# Tuning a minibinder against a GNAT family acetyltransferase

The target was an acetyltransferase (GNAT) family protein from Gammaproteobacteria.

Target sequence: MKANRFLIEQYDVNKTYYQQKNFDCGNRVINKFVHSSLKKQVANGFSQAYVLLNSENNGRFSAFYTLSSFKLIASDMLSLSSGSFPRDIPCARLIMLGVENELQGQGIGKKLMADVFHRVHKAAKEIGIYGLYLDADLAAIDFYRTLGFVRLNEESESSTAKMFLSMREIHAAIE

Starting minibinder: MSEEEKELEKMLEEEIKEMRKELKELEKELEEEKKKAKKDDEEDKKYIENLKKLIQGYKFMIRLAWRLLRALRRKRRAQ

The two are predicted to dock like this:
């Protein structure tokens, strides 16, 4: 049996990643983003990306996620708070997360989330970040709920859910 | 307590159990890598640092889930 040695590092626009152009997580939108847009998005400063590489396979590009800043509209928070918010609430956003098809079901998504929390916690020490926002596929809602994310629009018929976890909760879990 | 909250309690118990199992596997792998790591090998050092970060992240995720589970259990017991 071949061993995998996965390393997560920040995407470097000056580096060529083995098999990035052939990345396939089973989602055409995510695949196209990896193949055509990821490098440009990072190079232009619109987001940061983090990549999981298999050091036992020439550093094969095996999974990734992207983070950005995000303005959460205060009206979306009405179900969660009795207090008032500024109109635009500064957050971090987990935009995309993808894992190669043949690697799915092996806990890699959790490994990526472990890294996400590390990055967001560090960033929040440097700039105002009220929480972590993401849009979850319906199949992933329950997973994010187990990590303390709450759904902002619980009555939605949408195929995705707006989900939020406050920095207060993140800080409380670190102490 | 709603049916959704009861389902969440069950999911939290299962997810915490699974994450603890995975954490144990990561801790075992870290010990094995420390034993066989060659002195001054940069690839071995990077991998060990990656494992340490993953272990910290798993502990963090377990605490997030555990805090929510404890809150749900307190709510159930107060009824």
């Amino acid at each position: 049996m071949k061993a995998n040695r996965f390393l997560i590092e920040q995407y470097d626009v000056n580096k060529t990643y083995y098999q990035q152009k052939n990345f396939d997580c089973g989602n055409r939108v995510i695949n196209k983003f990896v193949h055509s847009s990821l490098k440009k998005q990072v190079a232009n400063g619109f987001s940061q990306a983090y990549v999981l590489l298999n050091s036992e396979n020439n550093g094969r590009f095996s999974a990734f996620y992207t983070l950005s800043s995000f303005k959460l509209i205060a009206s979306d928070m009405l179900s969660l708070s009795s207090g008032s918010f500024p109109r635009d609430i500064p957050c971090a956003r987990l935009i995309m997360l993808g894992v190669e098809n043949e690697l799915q079901g092996q806990g890699i998504g959790k490994k990526l989330m472990a890294d996400v929390f590390h990055r967001v916690h560090k960033a929040a020490k440097e700039i105002g970040i009220y929480g972590l926002y993401l849009d979850a596929d319906l199949a992933a809602i329950d997973f994010y709920r187990t990590l303390g994310f709450v759904r902002l629009n619980e009555e939605s018929e949408s195929s995705t859910a707006k989900m939020f976890l406050s920095m207060r909760e993140i800080h409380a879990a670190i102490e | 307590m709603s049916e959704e909250e009861k389902e969440l309690e069950k999911m939290l118990e299962e997810e915490i159990k699974e994450m603890r199992k995975e954490l144990k596997e990561l801790e075992k792998e870290l010990e094995e890598e420390k034993k066989k790591a060659k002195k001054d090998d940069e690839e071995d050092k990077k991998y060990i640092e990656n494992l340490k970060k993953l272990i910290q992240g798993y502990k963090f995720m377990i605490r997030l889930a555990w805090r929510l589970l404890r809150a749900l259990r307190r709510k159930r017991r107060a009824q």

Every structure here was a computed model, and every binding outcome a prediction drawn from it rather than a measurement.

## The target's N-terminal strand

Put simply, Y47F/N50T was predicted to make the binder stick about as tightly as before. Binder Phe47 covered target Arg5, Phe6 and Leu7 as tyrosine had, suggesting that the hydroxyl was dispensable. Binder Asn50 had hydrogen-bonded to the backbone of target Phe6 and Ile8; threonine kept the Ile8 bond and rested against Leu7 and Ile8. The starting design remained the incumbent, the best so far and the parent of the next variant.

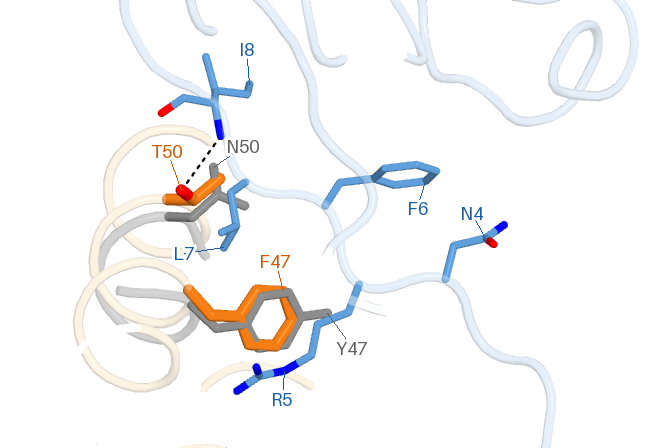
Y47F/N50T beside target Arg5, Phe6, Leu7 and Ile8, with old side chains gray, new ones orange and target residues blue. Here and below, any dashes link polar atoms that lie close in one sampled model; some don't hold up in repeat predictions, and the text doesn't count them.

The E43Y/N50T variant was predicted to bind about as well as the incumbent and was not kept. Binder Glu43 had only grazed target Arg5, whereas the larger tyrosine reached target Leu7 and Ser55. Binder Thr50 behaved as before, and the added contact brought no clear gain.

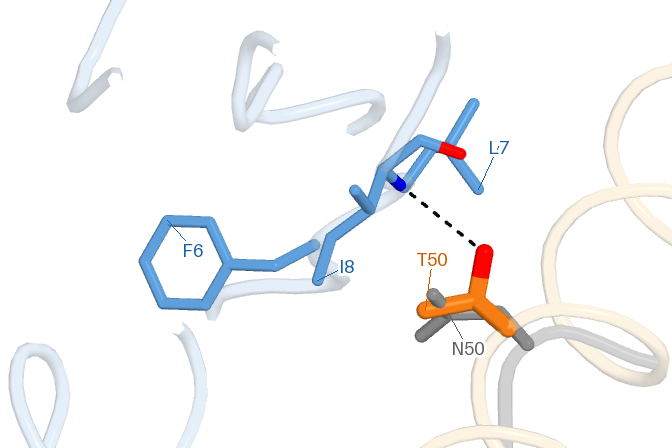
N50T beside target Phe6, Leu7 and Ile8.

With M19L/N50L, the modelled association seemed to deteriorate. Binder Leu50 lay against target Leu7 and Ile8, but its hydrocarbon side chain could not hydrogen-bond to their backbone. Binder Leu19 lost methionine's faint contact with target Leu147, and binder Met61 drew away from target Lys110, Met113 and Ala114. Either substitution could have been responsible.

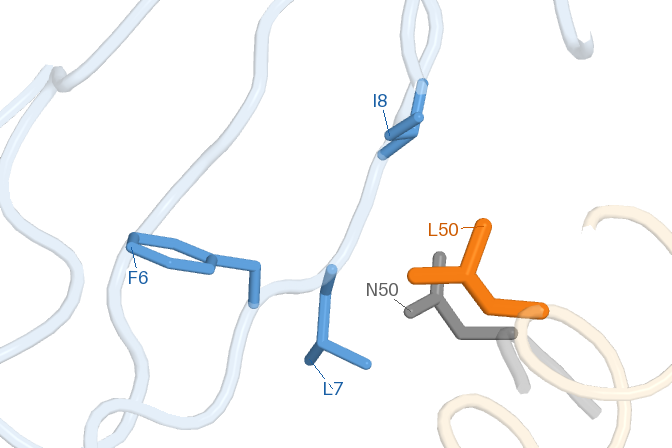
N50L beside target Phe6, Leu7 and Ile8.

Against the target, the E22I/K46P form was predicted to perform worse than the incumbent. Binder Ile22 could not replace glutamate's salt bridge to target Lys110. Binder Lys46 had only brushed target Leu7 and Glu9, so little contact was lost there, but proline lacks a backbone amide hydrogen and may have strained the binder's second helix.

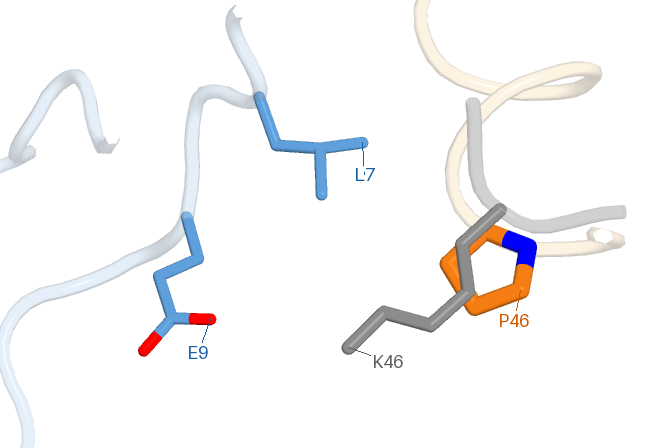
K46P beside target Leu7 and Glu9.

There was reason to expect that E33A/Y47R made binding much weaker. Binder Ala33 gave up the salt bridge to target Arg5, and binder Asp44 lost its own bridge to that residue. Binder Arg47 merely skimmed target Asn4, Leu7 and Ser55, where tyrosine had lain across Arg5, Phe6 and Leu7. The pair apparently loosened this whole end of the interface, and the starting design stayed.

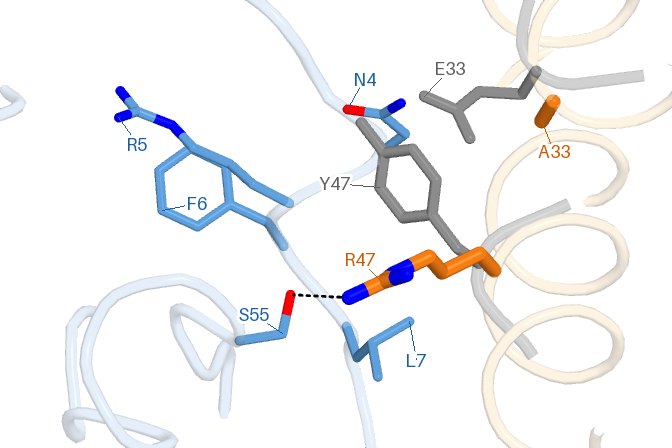
E33A/Y47R near target Asn4, Arg5, Phe6, Leu7 and Ser55.

## The hydrophobic patch around target Phe117

The predicted effect of N50T/F60I on binding was favorable. Binder Phe60 had touched target Phe117, Ile170, Ala173 and Ile174; the smaller isoleucine kept only Phe117 and Ile174. Binder Thr50 again combined a backbone hydrogen bond with nonpolar contact, and binder Tyr58 gained target Ala114.

Earlier variants containing N50T had been neutral, which hinted that isoleucine fitted this patch more comfortably, although F60I was never tested alone. Both substitutions were carried forward in the new incumbent.

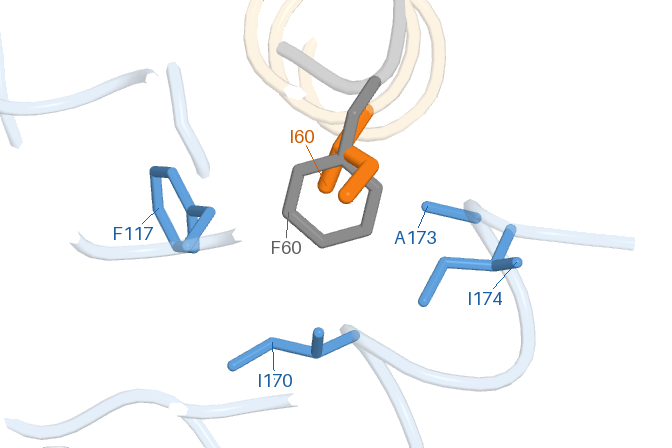
F60I beside target Phe117, Ile170, Ala173 and Ile174.

## Contacts along both binder helices

L8V/E15R/L26D/D44Y was predicted to make the binder stick far less tightly. Binder Arg15 still touched target Phe143 and Thr146, but reversed the charge that had paired with target Lys110. The shorter binder Val8 no longer reached target Arg145, and binder Tyr44 forfeited the salt bridge to target Arg5. A new bridge from binder Asp26 to target Lys111 evidently did not compensate.

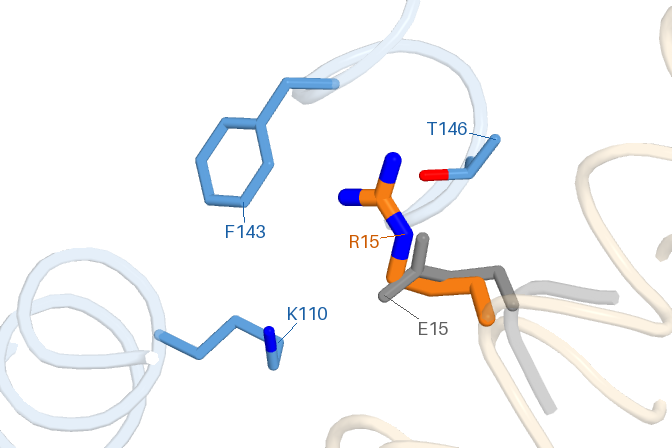
E15R beside target Lys110, Phe143 and Thr146.

The K46R/Y47F variant was computed to bind about as well as the incumbent, which stayed. Binder Arg46 lost lysine's contact with target Leu7 and its salt bridge to Glu9, while remaining near the like charge of target Lys15. Binder Phe47 again preserved the ring's contacts. The Glu9 bridge therefore looked expendable here.

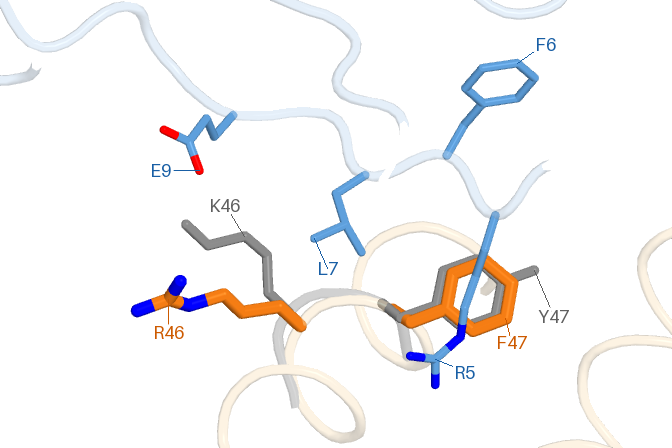
K46R/Y47F beside target Arg5, Phe6, Leu7 and Glu9.

With L8Y/E15I/L26I/L68K, the predicted association seemed to hold, without displacing the incumbent. Binder Ile15 stayed against target Phe143 and Thr146 but lost the salt bridge to Lys110. Binder Glu18 picked up that lysine, which may have softened the loss. Binder Tyr8 hydrogen-bonded to the backbone of target Arg145, binder Lys68 met target Gly148, and binder Ile26 made no lasting contact.

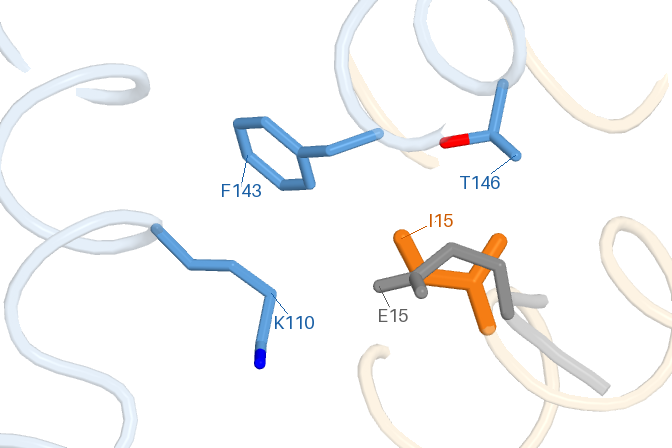
E15I beside target Lys110, Phe143 and Thr146.

In the models, the M11G/E22S/Y47F/L54M form performed worse than the incumbent. Binder Gly11 lost methionine's contact with target Asp142, and binder Ser22 lost the bridge to target Lys110. Binder Phe47 kept the ring's contacts, while binder Met54 touched target Ile8 as well as Lys111. The first-helix losses seemed the likelier cause, particularly as glycine tends to destabilize helices.

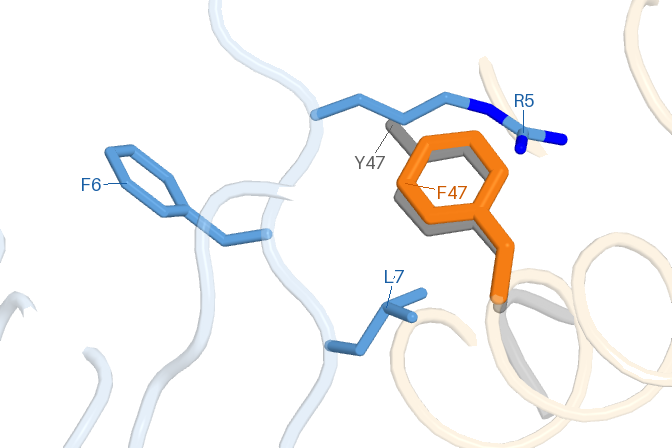
Y47F beside target Arg5, Phe6 and Leu7.

## The target helix from Lys110 to His118

L26F/G57E was expected to make binding much weaker. Binder Phe26 settled against target Lys111, which leucine had hardly reached. Binder Gly57 had just grazed target Ala114, whereas glutamate pressed on Ala114 and His118 and hydrogen-bonded to the histidine. These gains did not explain the result. Possibly the larger side chains crowded the interface, since binder Glu15, Met19 and Glu43 lost contacts with target Phe143, Leu147 and Arg5, respectively.

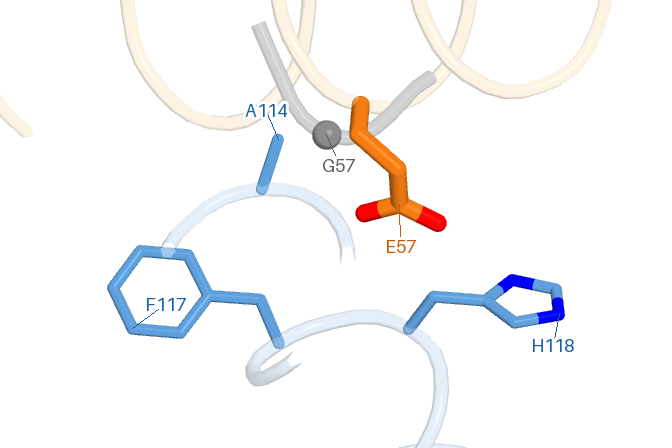
G57E beside target Ala114, Phe117 and His118.

The computed effect of Y58Q/R67H on binding was detrimental. Binder Tyr58 had spread across target Lys110, Lys111 and Ala114, where the lysines' hydrocarbon stems offered a surface for a ring; glutamine made only glancing contact. Binder His67, shorter than arginine and usually uncharged, lost the salt bridge to target Glu169.

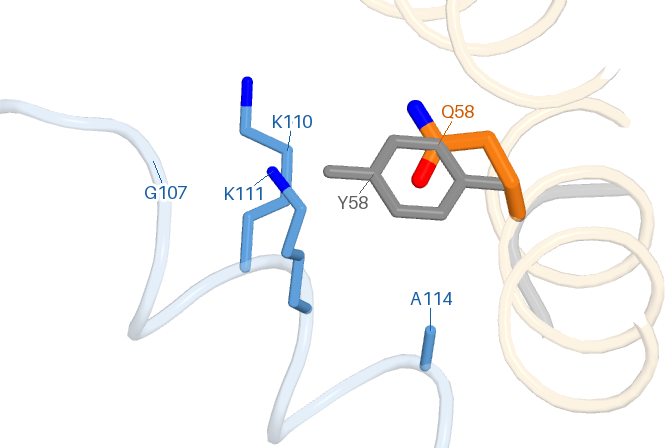
Y58Q beside target Gly107, Lys110, Lys111 and Ala114.

Put simply, L12V/E22L/E43G/Y58G was predicted to leave the binder sticking much as before, and the incumbent stayed. Binder Val12 still touched target Thr146, binder Leu22 traded the bridge to target Lys110 for contact with Lys111, and binder Gly43 lost its hold on target Arg5 and Ser55.

Binder Gly58 surrendered nearly all the ring's contacts. That made R67H the likelier cause of the previous decline, although the new leucine may have compensated for the missing ring here.

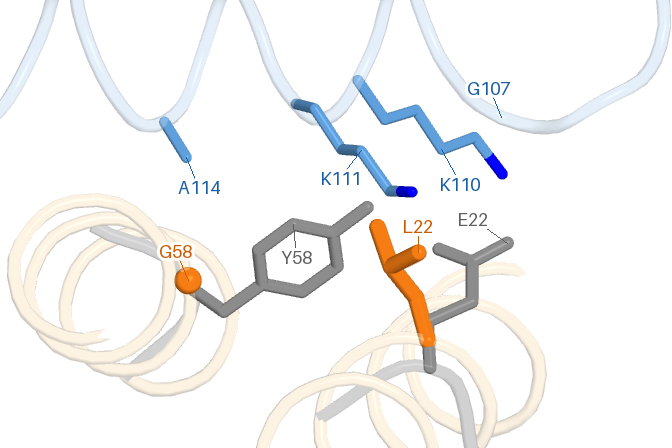
E22L/Y58G near target Gly107, Lys110, Lys111 and Ala114.

## The rim around target Arg5 and Ser55

Against the target, the E4Q/E43R/K46R/L54N form was predicted to fare worse than the incumbent. Binder Gln4 lost a salt bridge to target Arg145. Binder Arg43 gained a bridge to target Glu56 and a hydrogen bond to the Ser55 backbone, but brought positive charge near Arg5. Binder Arg46 kept target Leu7 and Glu9, while binder Asn54 set a polar group against target Lys111 in place of leucine. No single cause could be separated out.

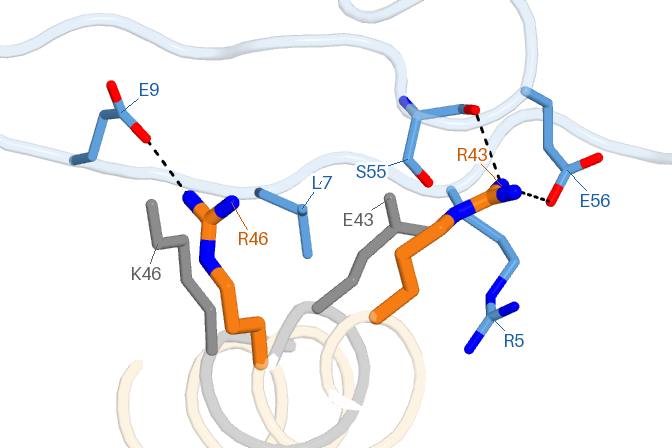
E43R/K46R near target Arg5, Leu7, Glu9, Ser55 and Glu56.

With E22D/E43Y/Y47R/K53A, the modelled association seemed to improve, and this variant became the incumbent. Binder Tyr43 exchanged the bridge to target Arg5 for contact with Leu7 and a hydrogen bond to Ser55. Binder Arg47 lay along target Arg5 and Leu7, despite the like charge, and hydrogen-bonded to the Phe6 backbone. Binder Ala53 still touched target His118 while removing a positive charge near Arg119. The shorter binder Asp22 scarcely reached target Lys110.

Y47R had fared very poorly alongside E33A. Here binder Glu33 still paired with target Arg5, perhaps making a neighboring arginine acceptable, but the gain could be credited only to the whole set.

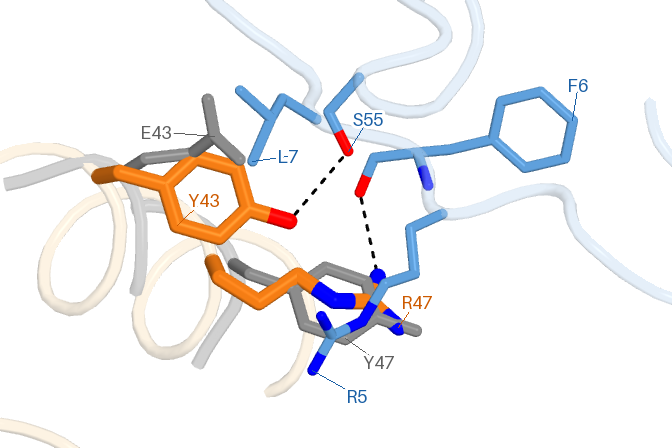
E43Y/Y47R beside target Arg5, Phe6, Leu7 and Ser55.

## From target Glu9 to the central helices

The L8F/L12Y/K46L/A53E variant was predicted to bind far worse than the incumbent. Binder Phe8 kept target Arg145 but lost Thr146, and binder Tyr12 added a hydrogen bond to the target's Arg145 backbone. Binder Leu46 touched target Leu7 and Glu9 without lysine's salt bridge. Binder Glu53 paired with target Arg119 but sat near the negative Asp115. That repulsion may have hurt, as may the bulkier first helix, whose Glu15 and Met19 lost target Phe143 and Leu147.

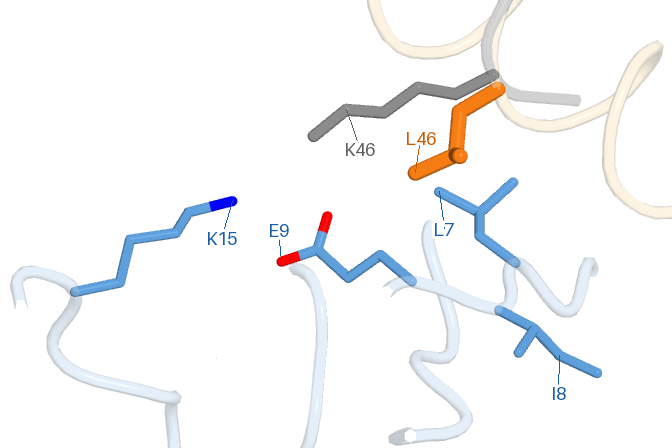
K46L beside target Leu7, Ile8, Glu9 and Lys15.

There was reason to expect that E33Q/T50K/M61R/R63T made binding much weaker. Binder Met61 had nestled among target Met113, Ala114, Phe117 and Leu147; arginine reached the Lys110 backbone but brought charge into this nonpolar site, probably at a cost. Binder Gln33 lost the bridge to target Arg5, and binder Lys50 traded the bond to the target's Ile8 backbone for a bridge to Glu9. Binder Thr63 bonded to the backbone of target Ala173 instead of Ile174. The binder also shifted on the target, complicating any attribution.

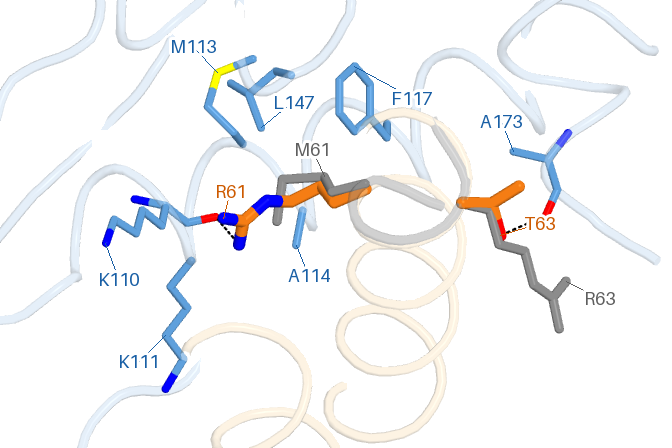
M61R/R63T near target Lys110, Met113, Ala114, Phe117, Leu147 and Ala173.

## The whole interface

The best design overall carried E22D/E43Y/Y47R/N50T/K53A/F60I. It was predicted to bind better than the starting design, with a confidently modelled interface.

Final minibinder: MSEEEKELEKMLEEEIKEMRKDLKELEKELEEEKKKAKKDDEYDKKRIETLKALIQGYKIMIRLAWRLLRALRRKRRAQ

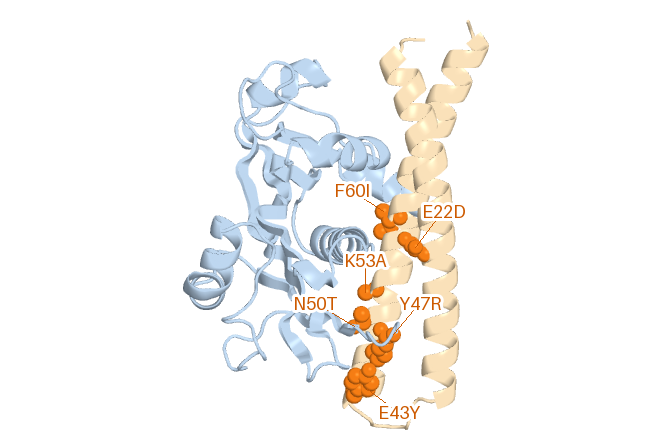
The final complex, with the target pale blue, the binder pale orange and side chains that differ from the start as orange spheres.

Because substitutions always came in groups, the preferences at single positions remained inferences. At the center, the predictions favored nonpolar binder side chains, Ile60, Met61 and Leu64, around target Phe117. Along the target's N-terminal strand and nearby Ser55, they favored side chains combining close contact with hydrogen bonding, namely binder Thr50, Tyr43 and Arg47, with an aromatic ring also serviceable at position 47. They also favored keeping binder Glu33 opposite target Arg5 and binder Arg67 opposite target Glu169, with a small, neutral residue at binder position 53.

Binder positions 22 and 58 could give up their original contacts in some combinations. The features to avoid, each seen in poorer predictions, were charge at binder position 61, positive charge at 15, glutamate at 57 together with a ring at 26, loss of the backbone hydrogen bond from 50, and helix-weakening proline at 46 or glycine at 11.